The target is a toxin from Zetaproteobacteria, possibly just one domain of it.

Target sequence: MNSFKLTAEAKTSLTNIARYTEQTWGKKQRNAYLKQLDDCFHLLGKHPTQGKERPEINPSLRSFAVGKHVVFYSEKPNMVIIVNILHQRMDFETKLSIIK

Starting nanobody, numbered sequentially along the chain: QVQLVESGGGLVQPGGSLRLSCAASGFTVSSYAMAWFRQAPGKEREGVSWLSGLIDFTTYVDSVKDRFTISRHNANNTVYLQMNMLKPEDTAIYYCAANRASLFAEGEDEFDYWGQGTQVTVSS

Computed backbone of the complex, before any changes:
């Protein structure tokens, strides 16, 4: 019965990923990559402890790598919150400081 | 047990507006590709507007671009089609469609679930 929700920042990141992937590799690759990310969100909703703890950023934050991105999320009762999706080469502490 | 129910069709004058609703049950609209299709008399059913699962990535057929807007309201599990500046050539039965297996779908054969349709008639 676990589910997930995306923050506004996560949705914006996904939209940008979709546009970039389409522009760079076409619609087929965009669809496949976004499906891979969505499968990850469902996995984390069912198994919230699968991701690596990130106490150096925030005590309640976890991360899970998918393709060229890292999914950042937090566990809530009966669901996970997908906080953001950041490219693996980004400065995570800077991009995620607004959650704490 | 998936069900899609369209409403909001009717008779309207050219230049008028209508908002179609597609109420979904048996699944959550936020995760699935949703679309509106239409079928004019004697014509094949054609895609009008598409909304990706999860995010608000929208696409429109050129003939309705800037006049129609697809949107999703997760609180009531409903997808809308706002139709502005309606023309007689927009007259058709409008169908809501969903694909549970993909975040992006475009072709008619990619949609697994369909509503019964709602009639839109644009006539002076």
């Amino acid at each position: 019965m676990n589910s997930f929700k995306l923050t506004a920042e996560a949705k914006t990141s996904l939209t940008n990923i979709a546009r970039y992937t389409e522009q760079t590799w076409g619609k087929k690759q965009r669809n496949a990559y976004l499906k891979q990310l969505d499968d990850c969100f469902h996995l984390l909703g069912k198994h919230p402890t699968q991701g690596k703890e990130r106490p150096e950023i925030n005590p309640s934050l976890r991360s899970f790598a998918v393709g060229k991105h890292v999914v950042f999320y937090s566990e809530k009762p009966n669901m996970v919150i997908i906080v953001n999706i950041l490219h693996q080469r980004m400065d995570f502490e800077t991009k995620l400081s607004i959650i704490k | 047990q998936v069900q899609l129910v369209e409403s909001g069709g009717g008779l309207v004058q050219p230049g008028g507006s209508l908002r179609l609703s597609c109420a979904a049950s048996g699944f959550t609209v936020s995760s699935y590709a949703m679309a509106w299709f239409r079928q004019a008399p004697g014509k094949e059913r054609e895609g009008v507007s598409w909304l990706s699962g999860l995010i608000d990535f929208t696409t429109y057929v050129d003939s309705v671009k800037d006049r129609f807007t697809i949107s999703r309201h997760n609180a009531n599990n409903t997808v809308y089609l706002q139709m502005n500046m309606l023309k007689p050539e927009d007259t058709a039965i409008y169908y809501c469609a969903a694909n549970r297996a993909s975040l992006f779908a475009e072709g008619e054969d990619e949609f697994d679930y369909w509503g019964q349709g709602t009639q839109v008639t644009v006539s002076s």

All structures here are modeled complexes, and the binding outcomes are predictions rather than measurements.

## Round 1: Leu103Arg

Leu103Arg versus the starting design: predicted binding was worse. The binder's Leu103, in CDR3, had rested against Leu34 and Asp38 on a target helix. With arginine, the model could not place the binder reliably. An acidic neighbor makes arginine look reasonable, but the spot may be too hydrophobic for a charge.

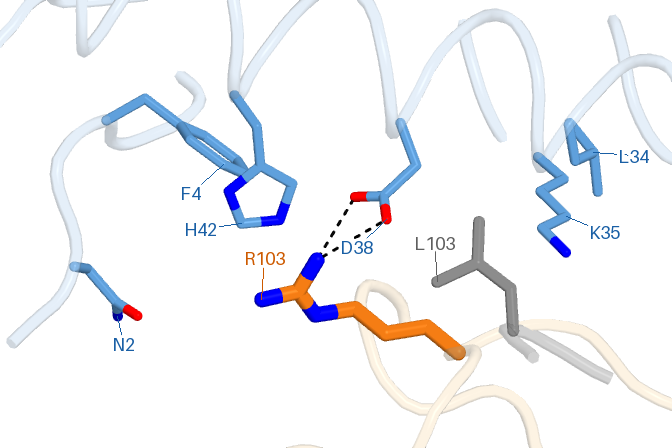
Leu103Arg near Leu34, Lys35 and Asp38, with the old side chain gray, the new one orange and target residues blue. Dashes in these pictures mark polar contacts in a single prediction; the text goes by what most predictions agree on, which may be fewer bonds.

## Round 2: Leu103Ile

Per the model, Leu103Ile moved binding neither up nor down. Isoleucine kept the contact with the target's Leu34 and gave up Asp38. A hydrophobic side chain of the same size apparently did much the same job. The starting sequence remained the working design.

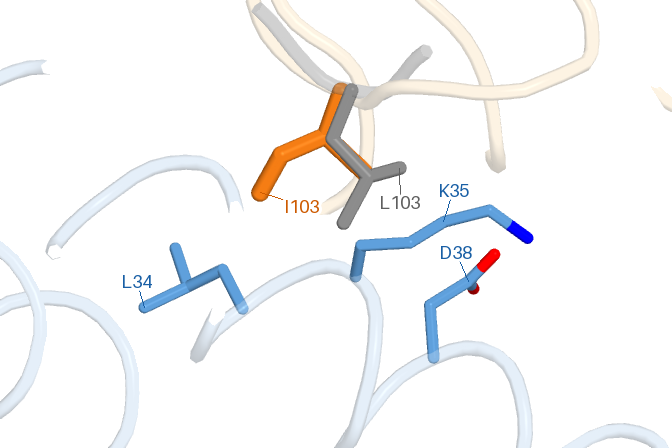
Leu103Ile beside the target's Leu34, Lys35 and Asp38.

## Round 3: Leu103Phe + Phe104Trp

With Leu103Phe + Phe104Trp, the predicted grip tightened greatly, and this became the working design. Phe103 kept the target's Leu34 and Asp38 and also reached Leu14. Next door, Phe104 had lain against Arg30, Asn31 and Leu34. Trp104 let go of Arg30, kept the others and hydrogen-bonded to Asn31, something a phenyl ring cannot do.

The pose shifted too: the binder's Ile55 met the target's Lys11, and its Glu106 hydrogen-bonded to Asn31. The larger rings probably filled the interface better, though this round could not divide the credit.

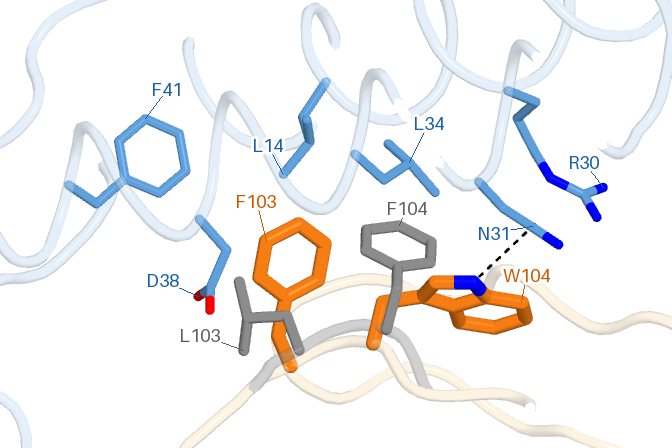
Leu103Phe + Phe104Trp near the target's Leu14, Asn31, Leu34 and Asp38, with the old binder overlaid on the new pose.

## Round 4: Trp104Gly

Trp104Gly is worth a look because it sharply impaired predicted binding. Glycine removed the ring that had covered the target's Asn31 and Leu34, along with its hydrogen bond to Asn31, and no dependable pose emerged. It may also have made CDR3 floppier.

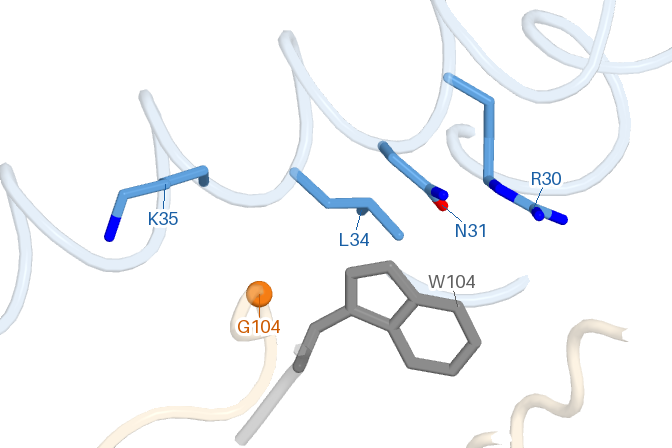
Trp104Gly facing the target's Arg30, Asn31 and Leu34.

## Round 5: Phe103Tyr

Phe103Tyr against the working design: far worse in the prediction. Phenylalanine had nestled against the target's Leu14, Leu34 and Asp38, whereas tyrosine left the binding mode uncertain. The only addition was a hydroxyl, which suggests there was no room or polar partner for it at the ring's tip.

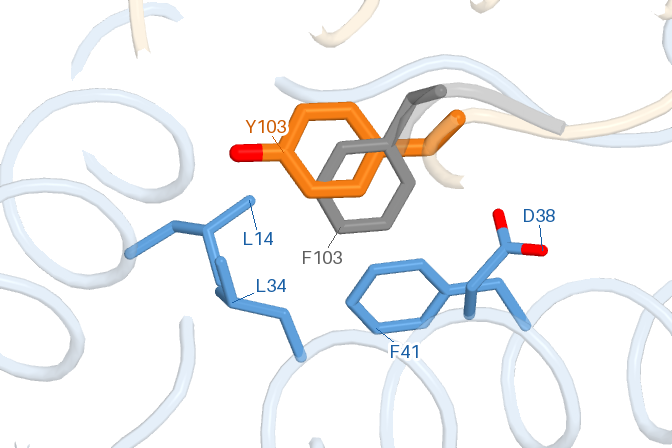
Phe103Tyr among the target's Leu14, Leu34, Asp38 and Phe41.

## Round 6: Phe103Met

Modeled binding went down after Phe103Met. Methionine still reached the target's Leu14, Leu34 and Asp38. Elsewhere, the binder's Tyr32 gained contact with Asn2, while its Ile55 lost Thr15. A flexible chain can touch the same neighbors as a flat ring, but presumably filled the space less snugly.

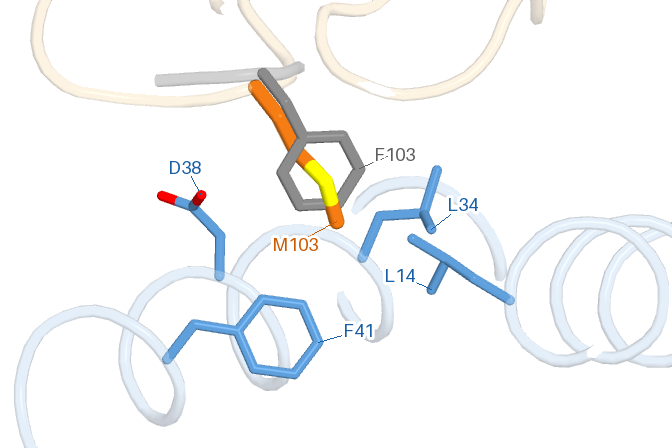
Phe103Met with the target's Leu14, Leu34, Asp38 and Phe41.

## Round 7: Trp104Leu

The Trp104Leu variant's predicted hold loosened greatly. Where tryptophan had sat against the target's Asn31 and Leu34, leucine gave no trustworthy pose. Together with glycine, this suggested that the position needed a broad ring, perhaps with its hydrogen bond to Asn31, and that hydrophobicity alone fell short.

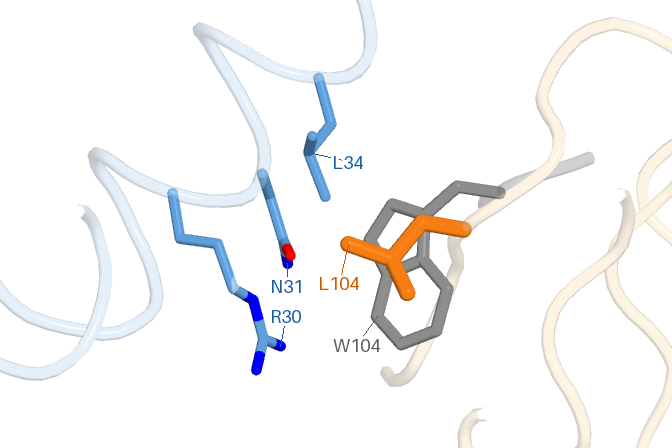
Trp104Leu next to the target's Arg30, Asn31 and Leu34.

## Round 8: Glu106Met

Glu106Met deserves a look because it left predicted binding about where it was. This CDR3 residue traded a hydrogen bond to the target's Asn31 for packing against the same residue. Either the bond contributed little or the packing made up for it. The working design kept glutamate.

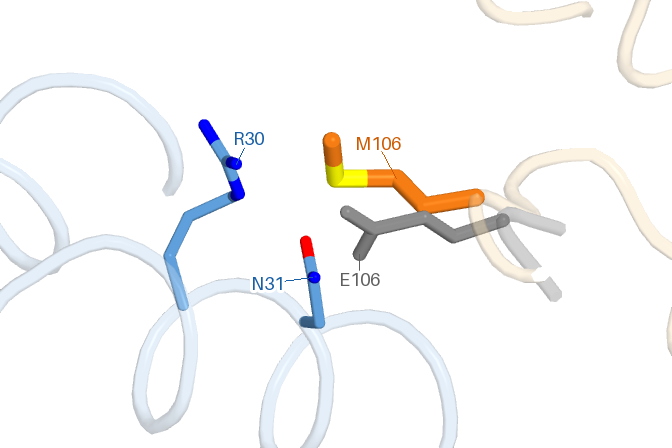
Glu106Met near the target's Arg30 and Asn31.

## Round 9: Phe103His

Phe103His compared with the working design: predicted to be much worse. Phenylalanine's fit against the target's Leu14, Leu34 and Asp38 gave way to an unresolved pose. Histidine is aromatic, but smaller and polar. As with tyrosine, polar atoms seemed unwelcome beside those leucines.

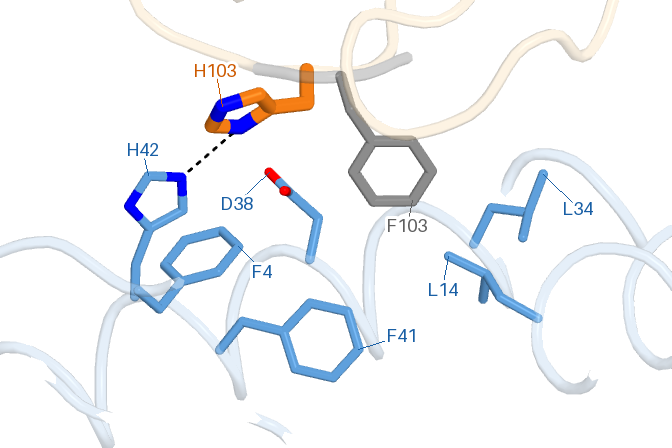
Phe103His surrounded by target residues including Leu14, Leu34, Asp38 and Phe41.

## Round 10: Leu54Thr

According to the model, Leu54Thr lowered binding. The binder's Leu54, in CDR2, had leaned on Phe4 in a target strand. Threonine only grazed Leu6 and Lys11, and the neighboring Ile55 lost the target's Thr15. The shorter, more polar side chain was probably a poor match for this greasy patch.

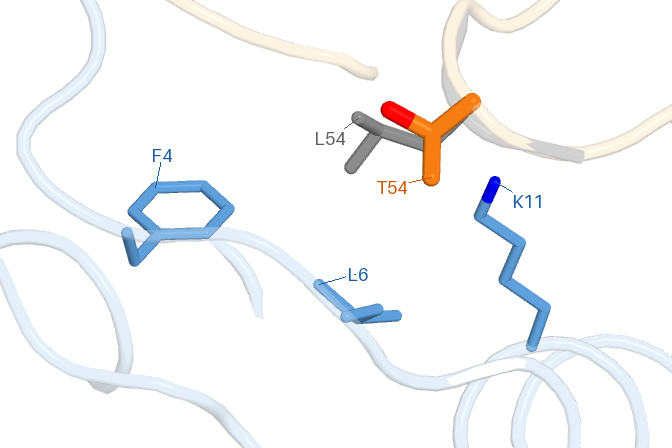
Leu54Thr by the target's Phe4, Leu6 and Lys11.

## Round 11: Thr59Leu

The predicted grip slackened with Thr59Leu. This CDR2 threonine had hydrogen-bonded to the target's Lys27, while leucine merely brushed Arg30. The change appeared to give up a polar contact for almost no packing, in a basic region with little to offer a hydrocarbon side chain.

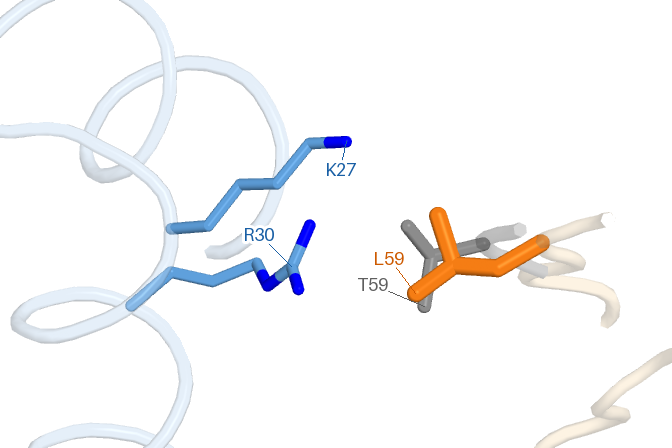
Thr59Leu opposite the target's Lys27 and Arg30.

## Round 12: Ile55Val

Ile55Val merits attention because it weakened predicted binding. In CDR2, Ile55 had spanned Lys11, Leu14 and Thr15 on a target helix; valine, one carbon shorter, kept only Lys11. The binder's Phe57 gained contact with Leu34 and the Phe103 backbone hydrogen-bonded to Asp38, but these apparently did not repay the lost reach.

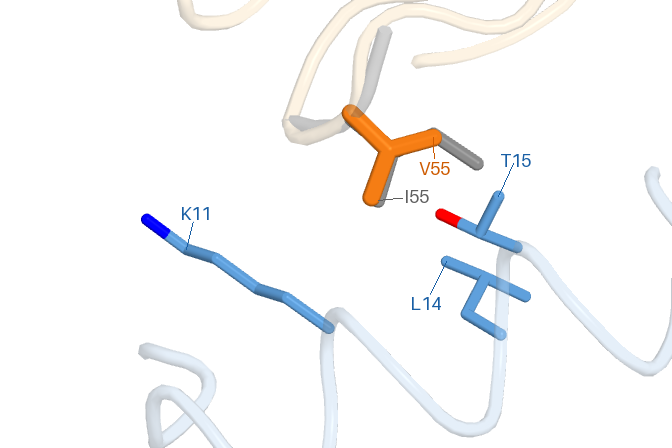
Ile55Val along the target's Lys11, Leu14 and Thr15.

## Round 13: Tyr32Arg + Ser102Ile

Tyr32Arg + Ser102Ile versus the working design: predicted far worse. In CDR1, Tyr32 had touched the target's Met1, and arginine found no lasting partner. In CDR3, Ser102 had hydrogen-bonded to the target's Asp38, and isoleucine lay against Asn31 instead. Either loss could have mattered, and the pair could not be separated.

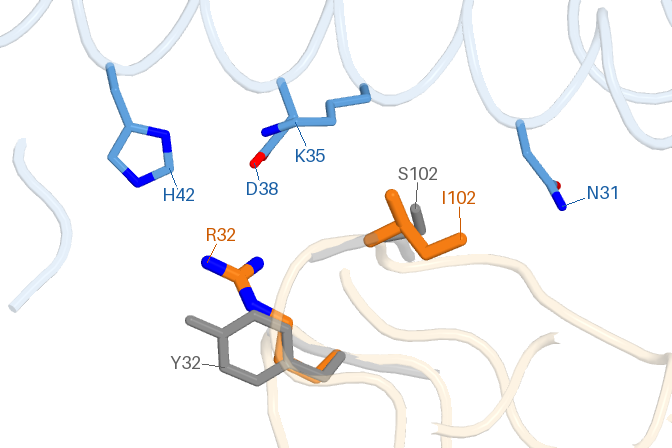
Tyr32Arg + Ser102Ile with the target's Asn31, Lys35, Asp38 and His42, the old binder overlaid on the new pose.

## Round 14: Ala101Tyr

Per the model, binding rose after Ala101Tyr, and the change joined the working design. The small CDR3 alanine had hardly reached the target's Asp38 and His42, whereas tyrosine settled against His42. Its ring likely put an underused stretch of helix surface to work.

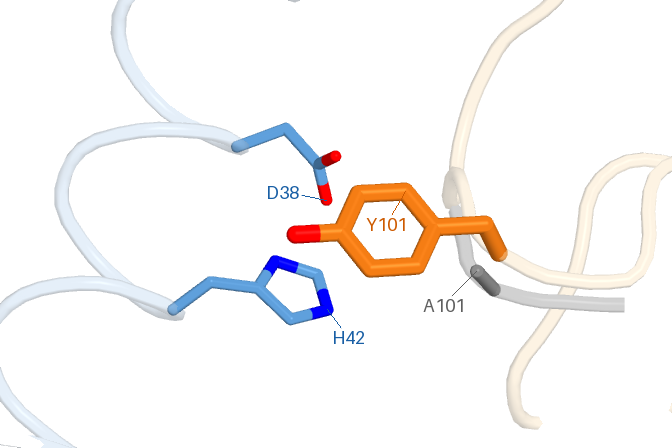
Ala101Tyr beside the target's Asp38 and His42.

## Round 15: Ser102Arg

The modeled grip tightened with Ser102Arg, which was also carried forward. In the current working design, Ser102 made only glancing contact with the target's Asp38. Arginine formed salt bridges with Asp38 and Asp39, while the binder's Trp104 lost its packing against Asn31.

A long, positive side chain plausibly suited this acidic patch. Arginine had fared poorly one position along, at 103, so placement seemed to matter as much as charge.

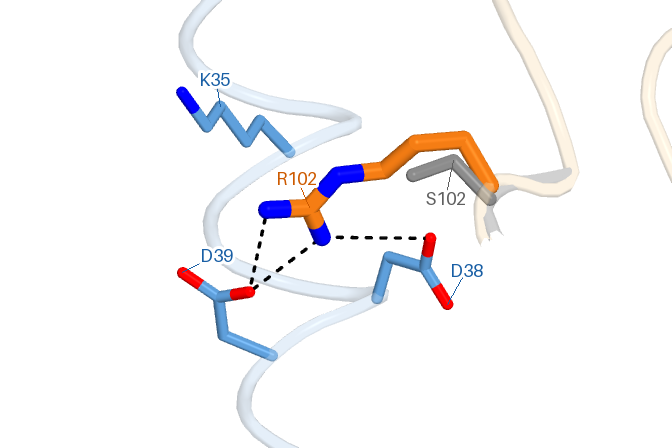
Ser102Arg facing the target's Lys35, Asp38 and Asp39.

## Round 16: Ser52Asp + Tyr101Ser

Ser52Asp + Tyr101Ser is worth examining because it greatly reduced predicted binding. Position 52, in CDR2, had no stable target contact before or after. At 101, ring packing against the target's His42 was replaced by a backbone hydrogen bond to it.

The binder's Tyr32 also lost its hydrogen bond and packing with Asn2, its Phe57 lost Arg19, and its Lys65 came near the like-charged Lys27. New packing of Leu54 with Leu6 and Arg102 with Asp38 did not appear to compensate. A cost for losing the ring would fit round 14, but Asp52 may share the blame.

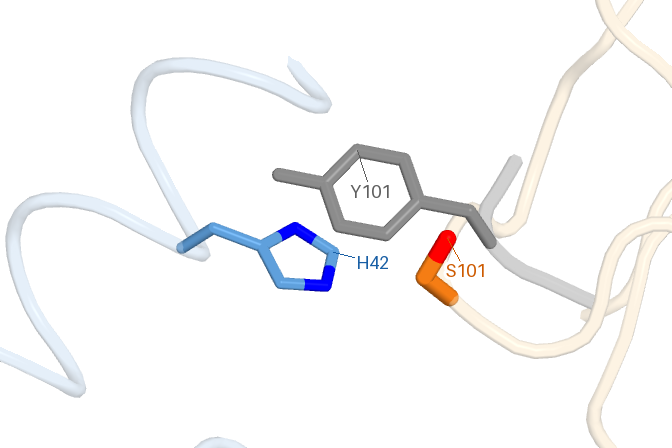
Tyr101Ser next to the target's His42.

## Round 17: Phe103Val

Phe103Val relative to the working design: much worse by prediction. Valine kept the backbone hydrogen bond and packing with the target's Asp38 and touched Phe41, but lost Leu14 and Leu34. It was probably too short to bridge them.

Other contacts rearranged. The binder's Leu54 left Phe4, Trp104 traded its hydrogen bond to Asn31 for packing, and Glu106 lost a salt bridge to Arg30, while Thr59 gained a hydrogen bond to that arginine.

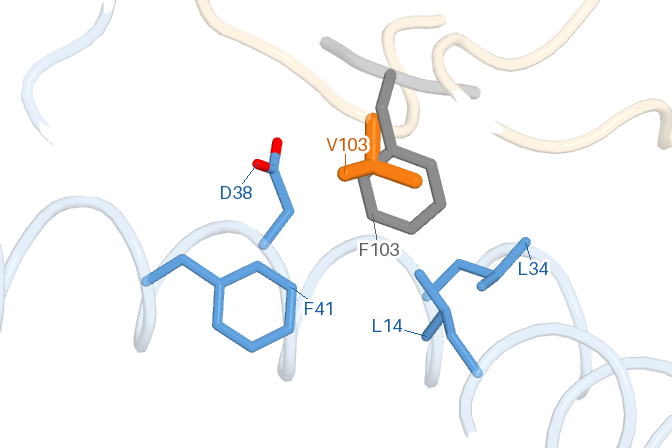
Phe103Val among the target's Leu14, Leu34, Asp38 and Phe41.

## Round 18: Phe103Leu

Computed binding dropped steeply after Phe103Leu. Leucine held on to the target's Leu14 and Asp38, backbone hydrogen bond included, but lost Leu34. The binder's Ile55 lost Thr15, Tyr101 lost His42 and Glu106 lost its salt bridge to Arg30, although Trp104 regained packing with Asn31.

Restoring the original residue isolated one change from round 3 and showed that Phe103 mattered in its own right in this background. Its ring may have helped seat the surrounding residues.

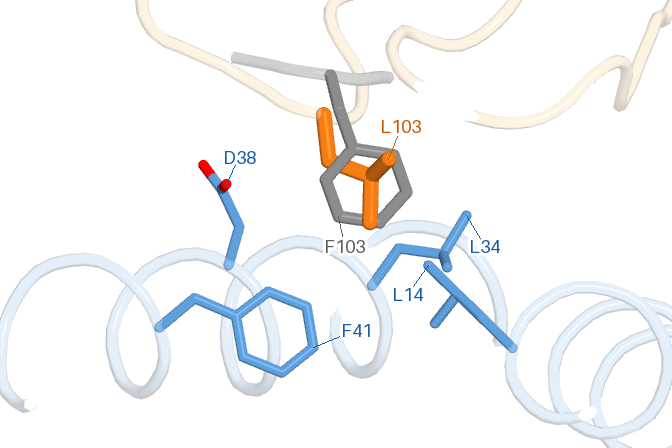
Phe103Leu with the target's Leu14, Leu34, Asp38 and Phe41.

## The resulting design and the target's preferences

The best design overall came from round 15. It carried Ala101Tyr + Ser102Arg + Leu103Phe + Phe104Trp, had a confidently modeled interface, and was predicted to bind far better than the start.

Final sequence: QVQLVESGGGLVQPGGSLRLSCAASGFTVSSYAMAWFRQAPGKEREGVSWLSGLIDFTTYVDSVKDRFTISRHNANNTVYLQMNMLKPEDTAIYYCAANRYRFWAEGEDEFDYWGQGTQVTVSS

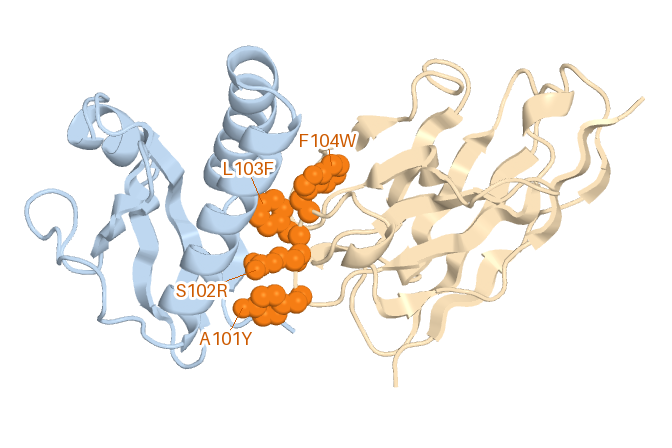
The whole final complex, with the target pale blue, the binder pale orange and side chains that differ from the start as orange spheres.

The predictions favor an interface built around binder positions 101 to 104. They favor phenylalanine at 103, bridging the target's Leu14 and Leu34, and tryptophan at 104, covering Leu34 and hydrogen-bonding to Asn31. Alongside these, they favor a ring such as tyrosine at 101 against His42, and arginine at 102 for Asp38 and Asp39.

In CDR2, the models prefer full-length hydrophobic side chains: Leu54 against the target's Phe4 and Phe41, and Ile55 along Lys11, Leu14 and Thr15. Threonine is preferred over leucine at 59. The binder's Phe57 and Tyr32 also contact the target but were never changed alone, while position 106 tolerated methionine when tried.

The predictions argue against polar, charged or smaller side chains at 103, replacing the ring at 104 with glycine or leucine, and shortening the side chains at 54 or 55.